# Substitutions in a minibinder against a leucine-rich repeat domain-containing protein

Target, a leucine-rich repeat domain-containing protein: MVNAQKYIENNFSKDDRKTNASNKDLVGSLGLSEYSDLEELIIESNQITNLIFSEKNKNITKIEAYDNQLTDLNFLINLPNPEKLKWLGVYQNQITSNDLEVLSPFVNCEMLSIGKNNINGHSSSLRYWTSLKRLDL

Starting minibinder: MSEAEKELVREFEKGKNAVVAQVREAGKSGSPEANAAADESADELLGKMIKAKKTVSPETREILRHFVNAVWYAQSQR

Every structure and outcome described here is a computational prediction rather than a measurement.

## Trial 1: N69I/S76L/R78Q

Q: The binder's Asn69 rests on target Trp87, Ser76 touches target Met111 and hydrogen-bonds to target Leu112's backbone, and Arg78's backbone bonds to target Arg134. What does N69I/S76L/R78Q do?

A: It is expected to hurt, so the starting sequence remains the working design. The packing survives, but both hydrogen bonds disappear, which may explain the cost.

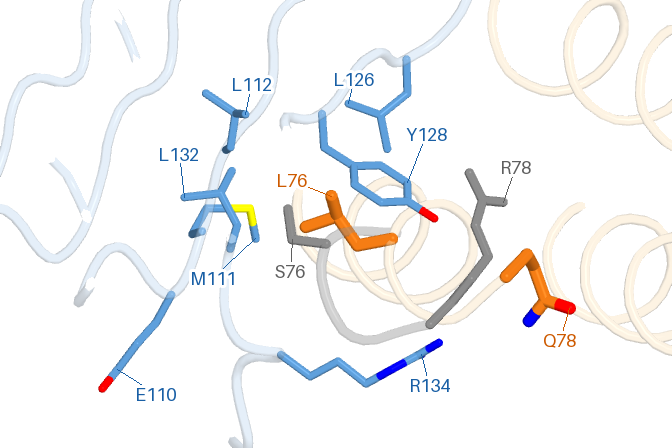
S76L and R78Q near target Met111, Leu112 and Arg134, with old side chains gray, new ones orange and target residues blue. In every panel, a dashed line is a polar contact in that particular model; the text counts only contacts that most of the models share.

## Trial 2: D43F/W72Y/R78D

Q: Binder Asp43 hydrogen-bonds to target Tyr91, Trp72 covers target Tyr66, Tyr91, Met111 and Ser113, and Arg78 meets target Arg134. How does D43F/W72Y/R78D fare?

A: The combination is expected to hurt badly. No reliable binding arrangement emerges, and no single substitution can be blamed.

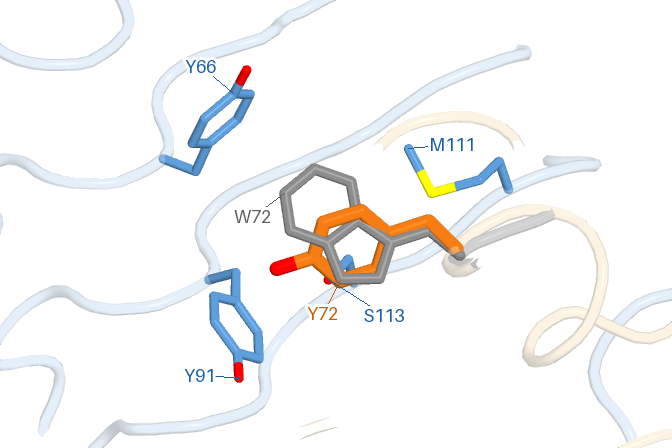
W72Y overlaid on the earlier pose, with target Tyr66, Tyr91, Met111 and Ser113.

## Trial 3: I50V/V68Y/Q77M

Q: Binder Ile50 lies against target Tyr66, Asp67 and Tyr91, Val68 grazes target Tyr66, and Gln77 hydrogen-bonds to target Glu110's backbone. What follows from I50V/V68Y/Q77M?

A: These are expected to hurt greatly. The binder's placement becomes uncertain; reduced packing at 50, crowding at 68 or a lost bond at 77 could contribute.

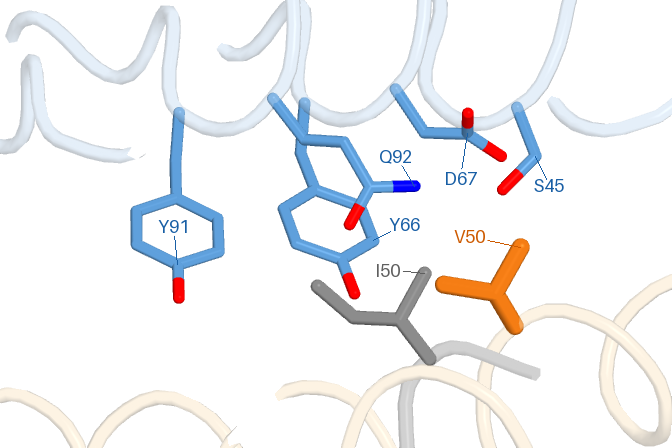
I50V beside target Tyr66, Asp67 and Tyr91.

## Trial 4: D39E

Q: Asp39, on the binder's second helix, only brushes target Asp136. What does lengthening it with D39E do?

A: This is expected to hurt. Glu39 gains contact with target Tyr128, so the contacts do not explain the setback.

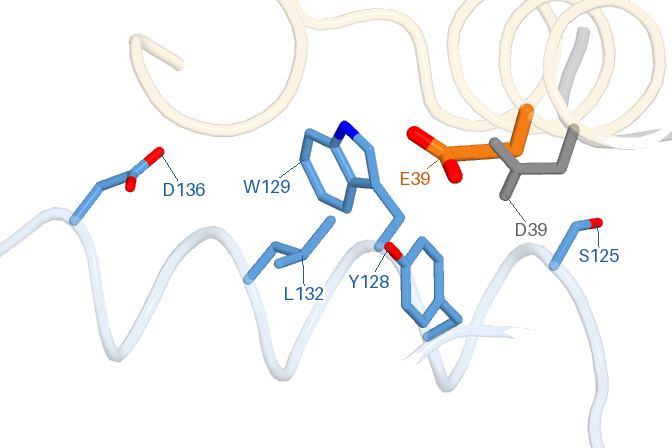
D39E near target Tyr128 and Asp136.

## Trial 5: R78E

Q: The binder's terminal Arg78 hydrogen-bonds through its backbone to target Arg134. What happens when R78E reverses its charge?

A: It is expected to make little difference and is not kept. Glu78 only skims target Arg127 and Arg134, suggesting this flexible end contributes little.

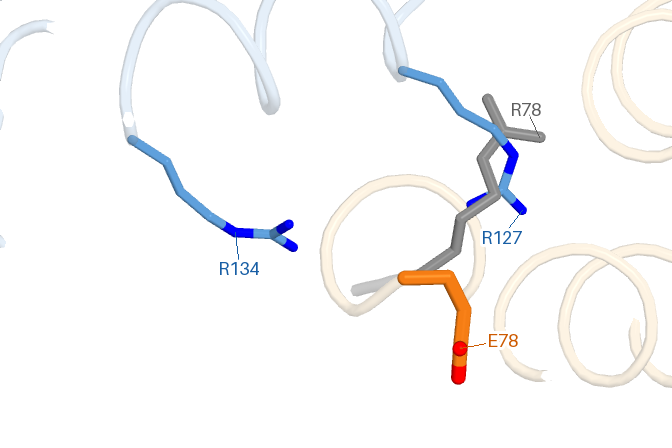
R78E with target Arg127 and Arg134.

## Trial 6: D43A/R65E/V68Q

Q: Binder Asp43 bonds to target Tyr91, Arg65 forms a salt bridge with target Glu44, and Val68 grazes target Tyr66. What comes of D43A/R65E/V68Q?

A: Together they are expected to hurt severely. The complex cannot be modelled reliably. Repulsion between binder Glu65 and target Glu44 and Glu64 is one possible cause.

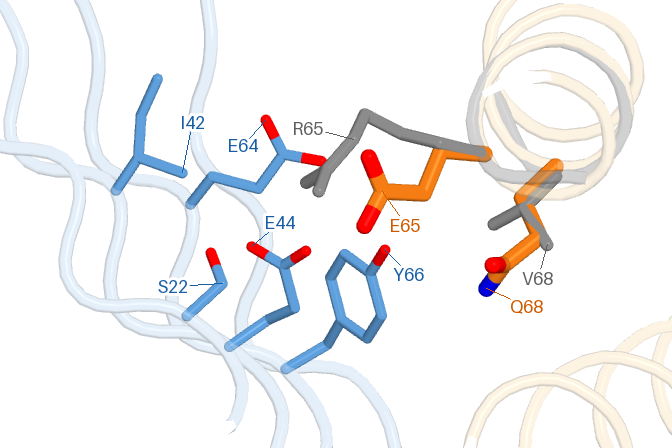
R65E and V68Q overlaid on the earlier pose, near target Glu44, Glu64 and Tyr66.

## Trial 7: I50L/W72V

Q: Binder Ile50 contacts target Tyr66, Asp67 and Tyr91, while Trp72 spans both tyrosines and target Met111 and hydrogen-bonds to target Ser113. What does I50L/W72V do?

A: The pair is expected to help and enters the working design. Leu50 contacts target Asp67 and Tyr91, and Val72 contacts target Tyr66, Met111 and Ser113. Binder Asn69 gains a hydrogen bond to target Tyr66, and binder Arg65 reaches target Ile42, though it nears the like-charged target Lys18. The helices may settle better, but neither substitution can be credited alone.

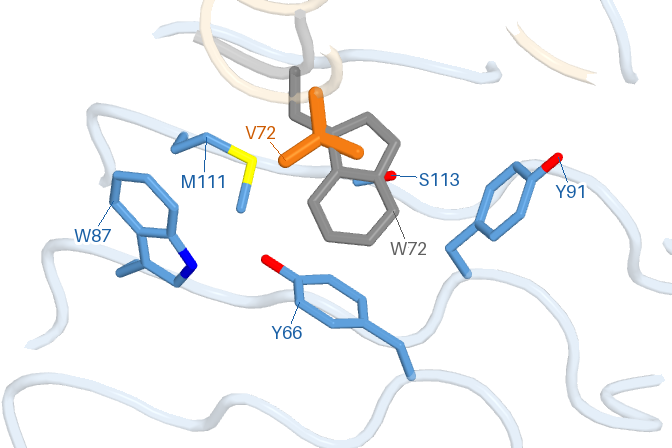
W72V among target Tyr66, Trp87, Tyr91, Met111 and Ser113.

## Trial 8: R61L

Q: Arg61, on the binder's third helix, leans against target Asn23. How does R61L fare?

A: On its own, it is expected to hurt badly, and the working design keeps arginine. No dependable pose is found. Leucine may be poorly suited to this polar target loop.

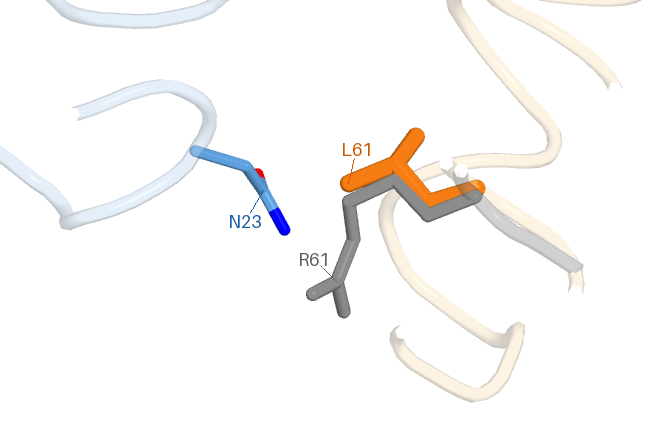
R61L overlaid on the earlier pose, beside target Asn23.

## Trial 9: V72L

Q: Binder Val72 touches target Tyr66, Met111 and Ser113. What does the larger side chain of V72L do?

A: Leucine is expected to help, so it joins Leu50 in the working design. It now contacts target Tyr66 and Tyr91, and its longer reach probably suits these rings. Binder Lys53 gains a backbone hydrogen bond to target Asn23 and binder Arg65 leaves target Lys18, although binder Asp43 loses a salt bridge with target Arg127.

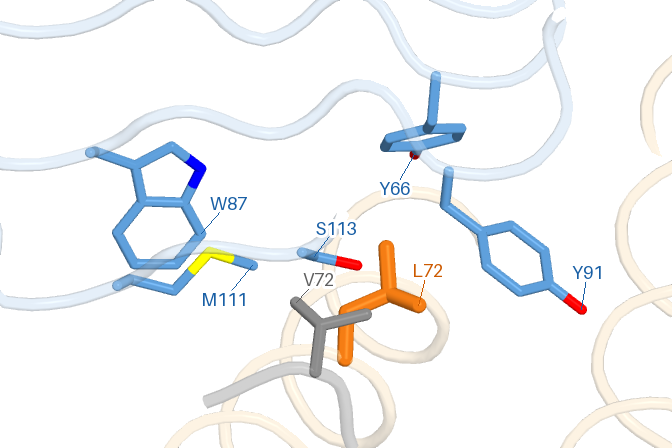
V72L with target Tyr66, Tyr91, Met111 and Ser113.

## Trial 10: L50P/N69P/Q77G

Q: Binder Leu50 touches target Tyr66 and Asp67, Asn69 bonds to target Glu64 and rests on target Trp87, and Gln77 bonds to target Glu110. What follows from L50P/N69P/Q77G?

A: The set is expected to hurt greatly. The binder has no trustworthy placement, plausibly because proline disrupts both contacting helices and glycine loosens the end of one.

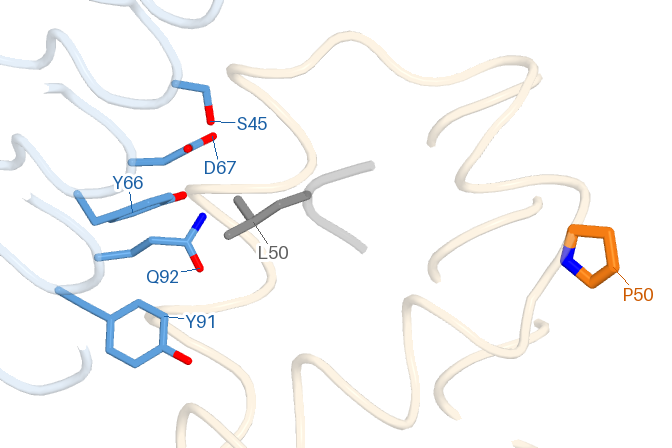
L50P overlaid on the earlier pose, near target Tyr66, Asp67 and Tyr91.

## Trial 11: N69K

Q: Binder Asn69 hydrogen-bonds to target Glu64 and lies against target Trp87. What does N69K do?

A: Lysine is expected to hurt. Both contacts vanish, and its charge sits near target Lys62, a likely repulsion. Binder Lys53 also loses its links to target Asn23 and Glu44.

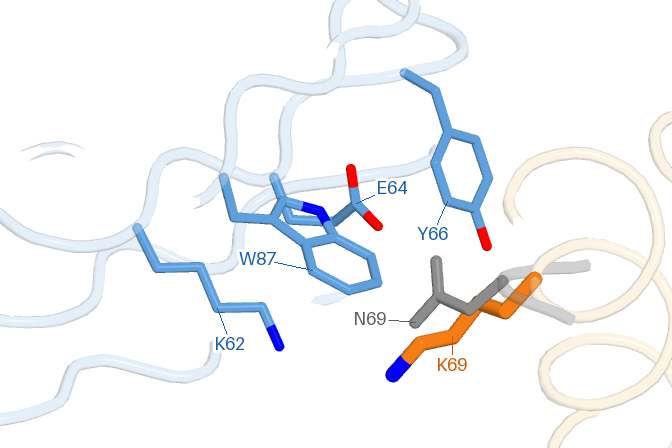
N69K near target Lys62, Glu64 and Trp87.

## Trial 12: K54M/V68L/Q77R

Q: Binder Lys54 brushes target Asn23, Val68 sits against target Tyr66, and Gln77 hydrogen-bonds to target Glu110's backbone. How does K54M/V68L/Q77R fare?

A: This trio is expected to hurt severely. Met54 has no lasting partner, Leu68 still meets target Tyr66, and Arg77 only grazes target Glu110. The lost hydrogen bond may matter, but hardly explains so large a drop.

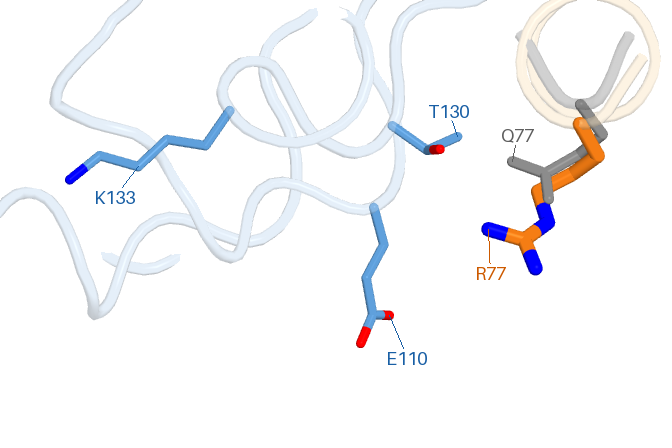
Q77R near target Glu110, Thr130 and Lys133.

## Trial 13: K53N

Q: Binder Lys53 makes a salt bridge with target Glu44 and a backbone hydrogen bond to target Asn23. What comes of K53N?

A: The substitution is expected to hurt. Short, neutral Asn53 merely skims target Asn23 and Ser45. Binder Arg65 pairs with target Glu44 instead, while both it and binder Asn69 lose target Glu64. Lysine probably lets both glutamates stay engaged.

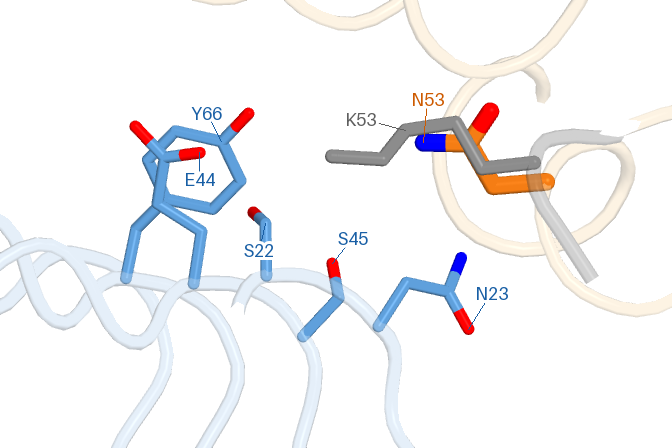
K53N with target Asn23, Glu44 and Ser45.

## Trial 14: K54M/E62Q/V68Y

Q: Binder Lys54 and Glu62 lightly touch target Asn23 and Asn20, respectively, and Val68 contacts target Tyr66. What does K54M/E62Q/V68Y do?

A: It is expected to hurt badly. The binding arrangement is unresolved. K54M and V68Y each appeared in an earlier large setback, but neither is tested alone.

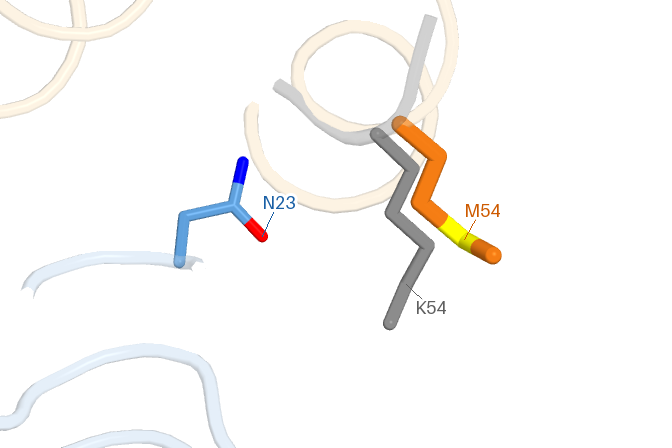
K54M overlaid on the earlier pose, beside target Asn23.

## Trial 15: R61N/H66G/L72F

Q: Binder Arg61 leans on target Asn23, His66 has no regular target partner, and Leu72 contacts target Tyr66 and Tyr91. What follows from R61N/H66G/L72F?

A: The three are expected to help, and all enter the working design. Asn61 hydrogen-bonds to target Ser22, Gly66 stays out of contact, and Phe72 spans target Tyr66, Tyr91, Met111 and Ser113. Binder Glu62 and Ser76 gain hydrogen bonds to target Asn20 and Leu112's backbone. Broader packing and better polar pairing may both contribute, though their shares are unknown.

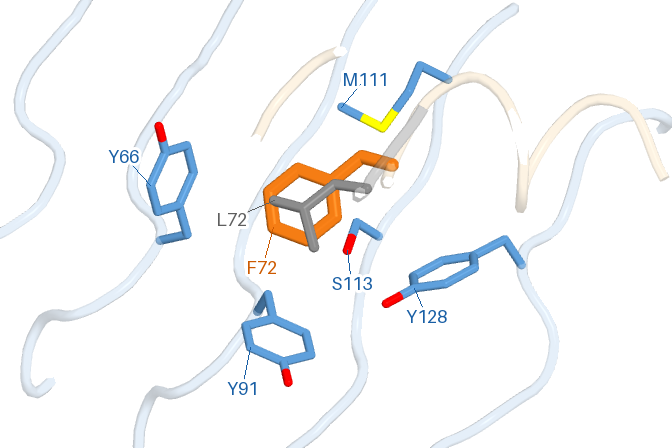
L72F among target Tyr66, Tyr91, Met111 and Ser113.

## Trial 16: L50Q

Q: Binder Leu50 lies against target Tyr66, Asp67 and Tyr91. How does the polar side chain of L50Q fare?

A: Glutamine is expected to hurt greatly. It keeps target Tyr66 and hydrogen-bonds to target Ser45, but gives up the other contacts, and binder Asn61 loses target Ser22. The new bond apparently cannot replace nonpolar packing.

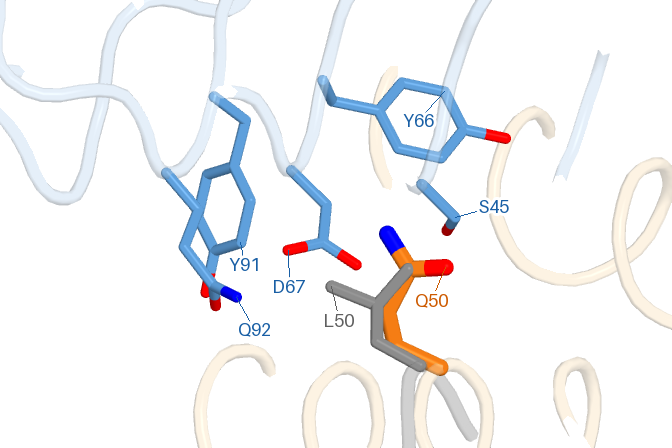
L50Q with target Ser45, Tyr66, Asp67 and Tyr91.

## The resulting design

The best design comes from trial 15 and carries I50L/R61N/H66G/W72F. It is predicted to be far better than the start, with a confidently modelled interface.

Final sequence: MSEAEKELVREFEKGKNAVVAQVREAGKSGSPEANAAADESADELLGKMLKAKKTVSPETNEILRGFVNAVFYAQSQR

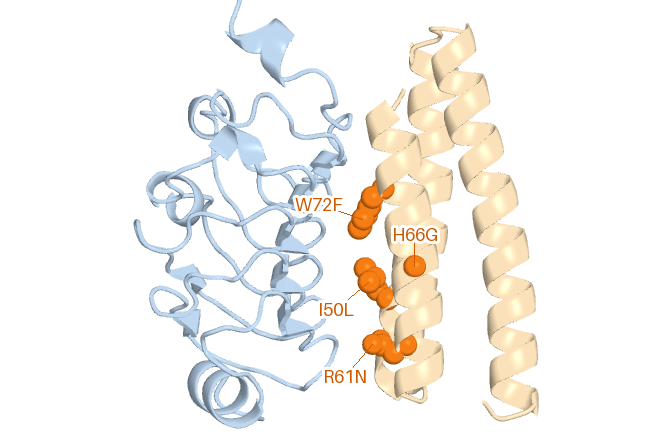
The final complex, with the target pale blue, the binder pale orange and side chains that differ from the start as orange spheres.

## What this target wants from a binder

The predictions favor nonpolar side chains against target Tyr66 and Tyr91. In the best design, binder Leu46, Leu50, Val68 and Phe72 cover this patch, while binder Tyr73 contacts target Trp87 and Met111. Leucine outperforms glutamine at binder position 50 and valine at 72. Phenylalanine at 72 reaches more widely, although it is tested only alongside other substitutions.

Around this core, the predictions favor matched polar partners: binder Lys53 for target Glu44, binder Asn69 for target Glu64, and asparagine or arginine at binder position 61 for the loop holding target Ser22 and Asn23. Binder Asp43, Lys54, Glu62, Arg65, Ser76 and Gln77 add hydrogen bonds or salt bridges, though none is tested alone.

The predictions argue against binder glutamate at 39, glutamine at 50, asparagine at 53, leucine at 61 and lysine at 69, and, less directly, against prolines in the contacting helices.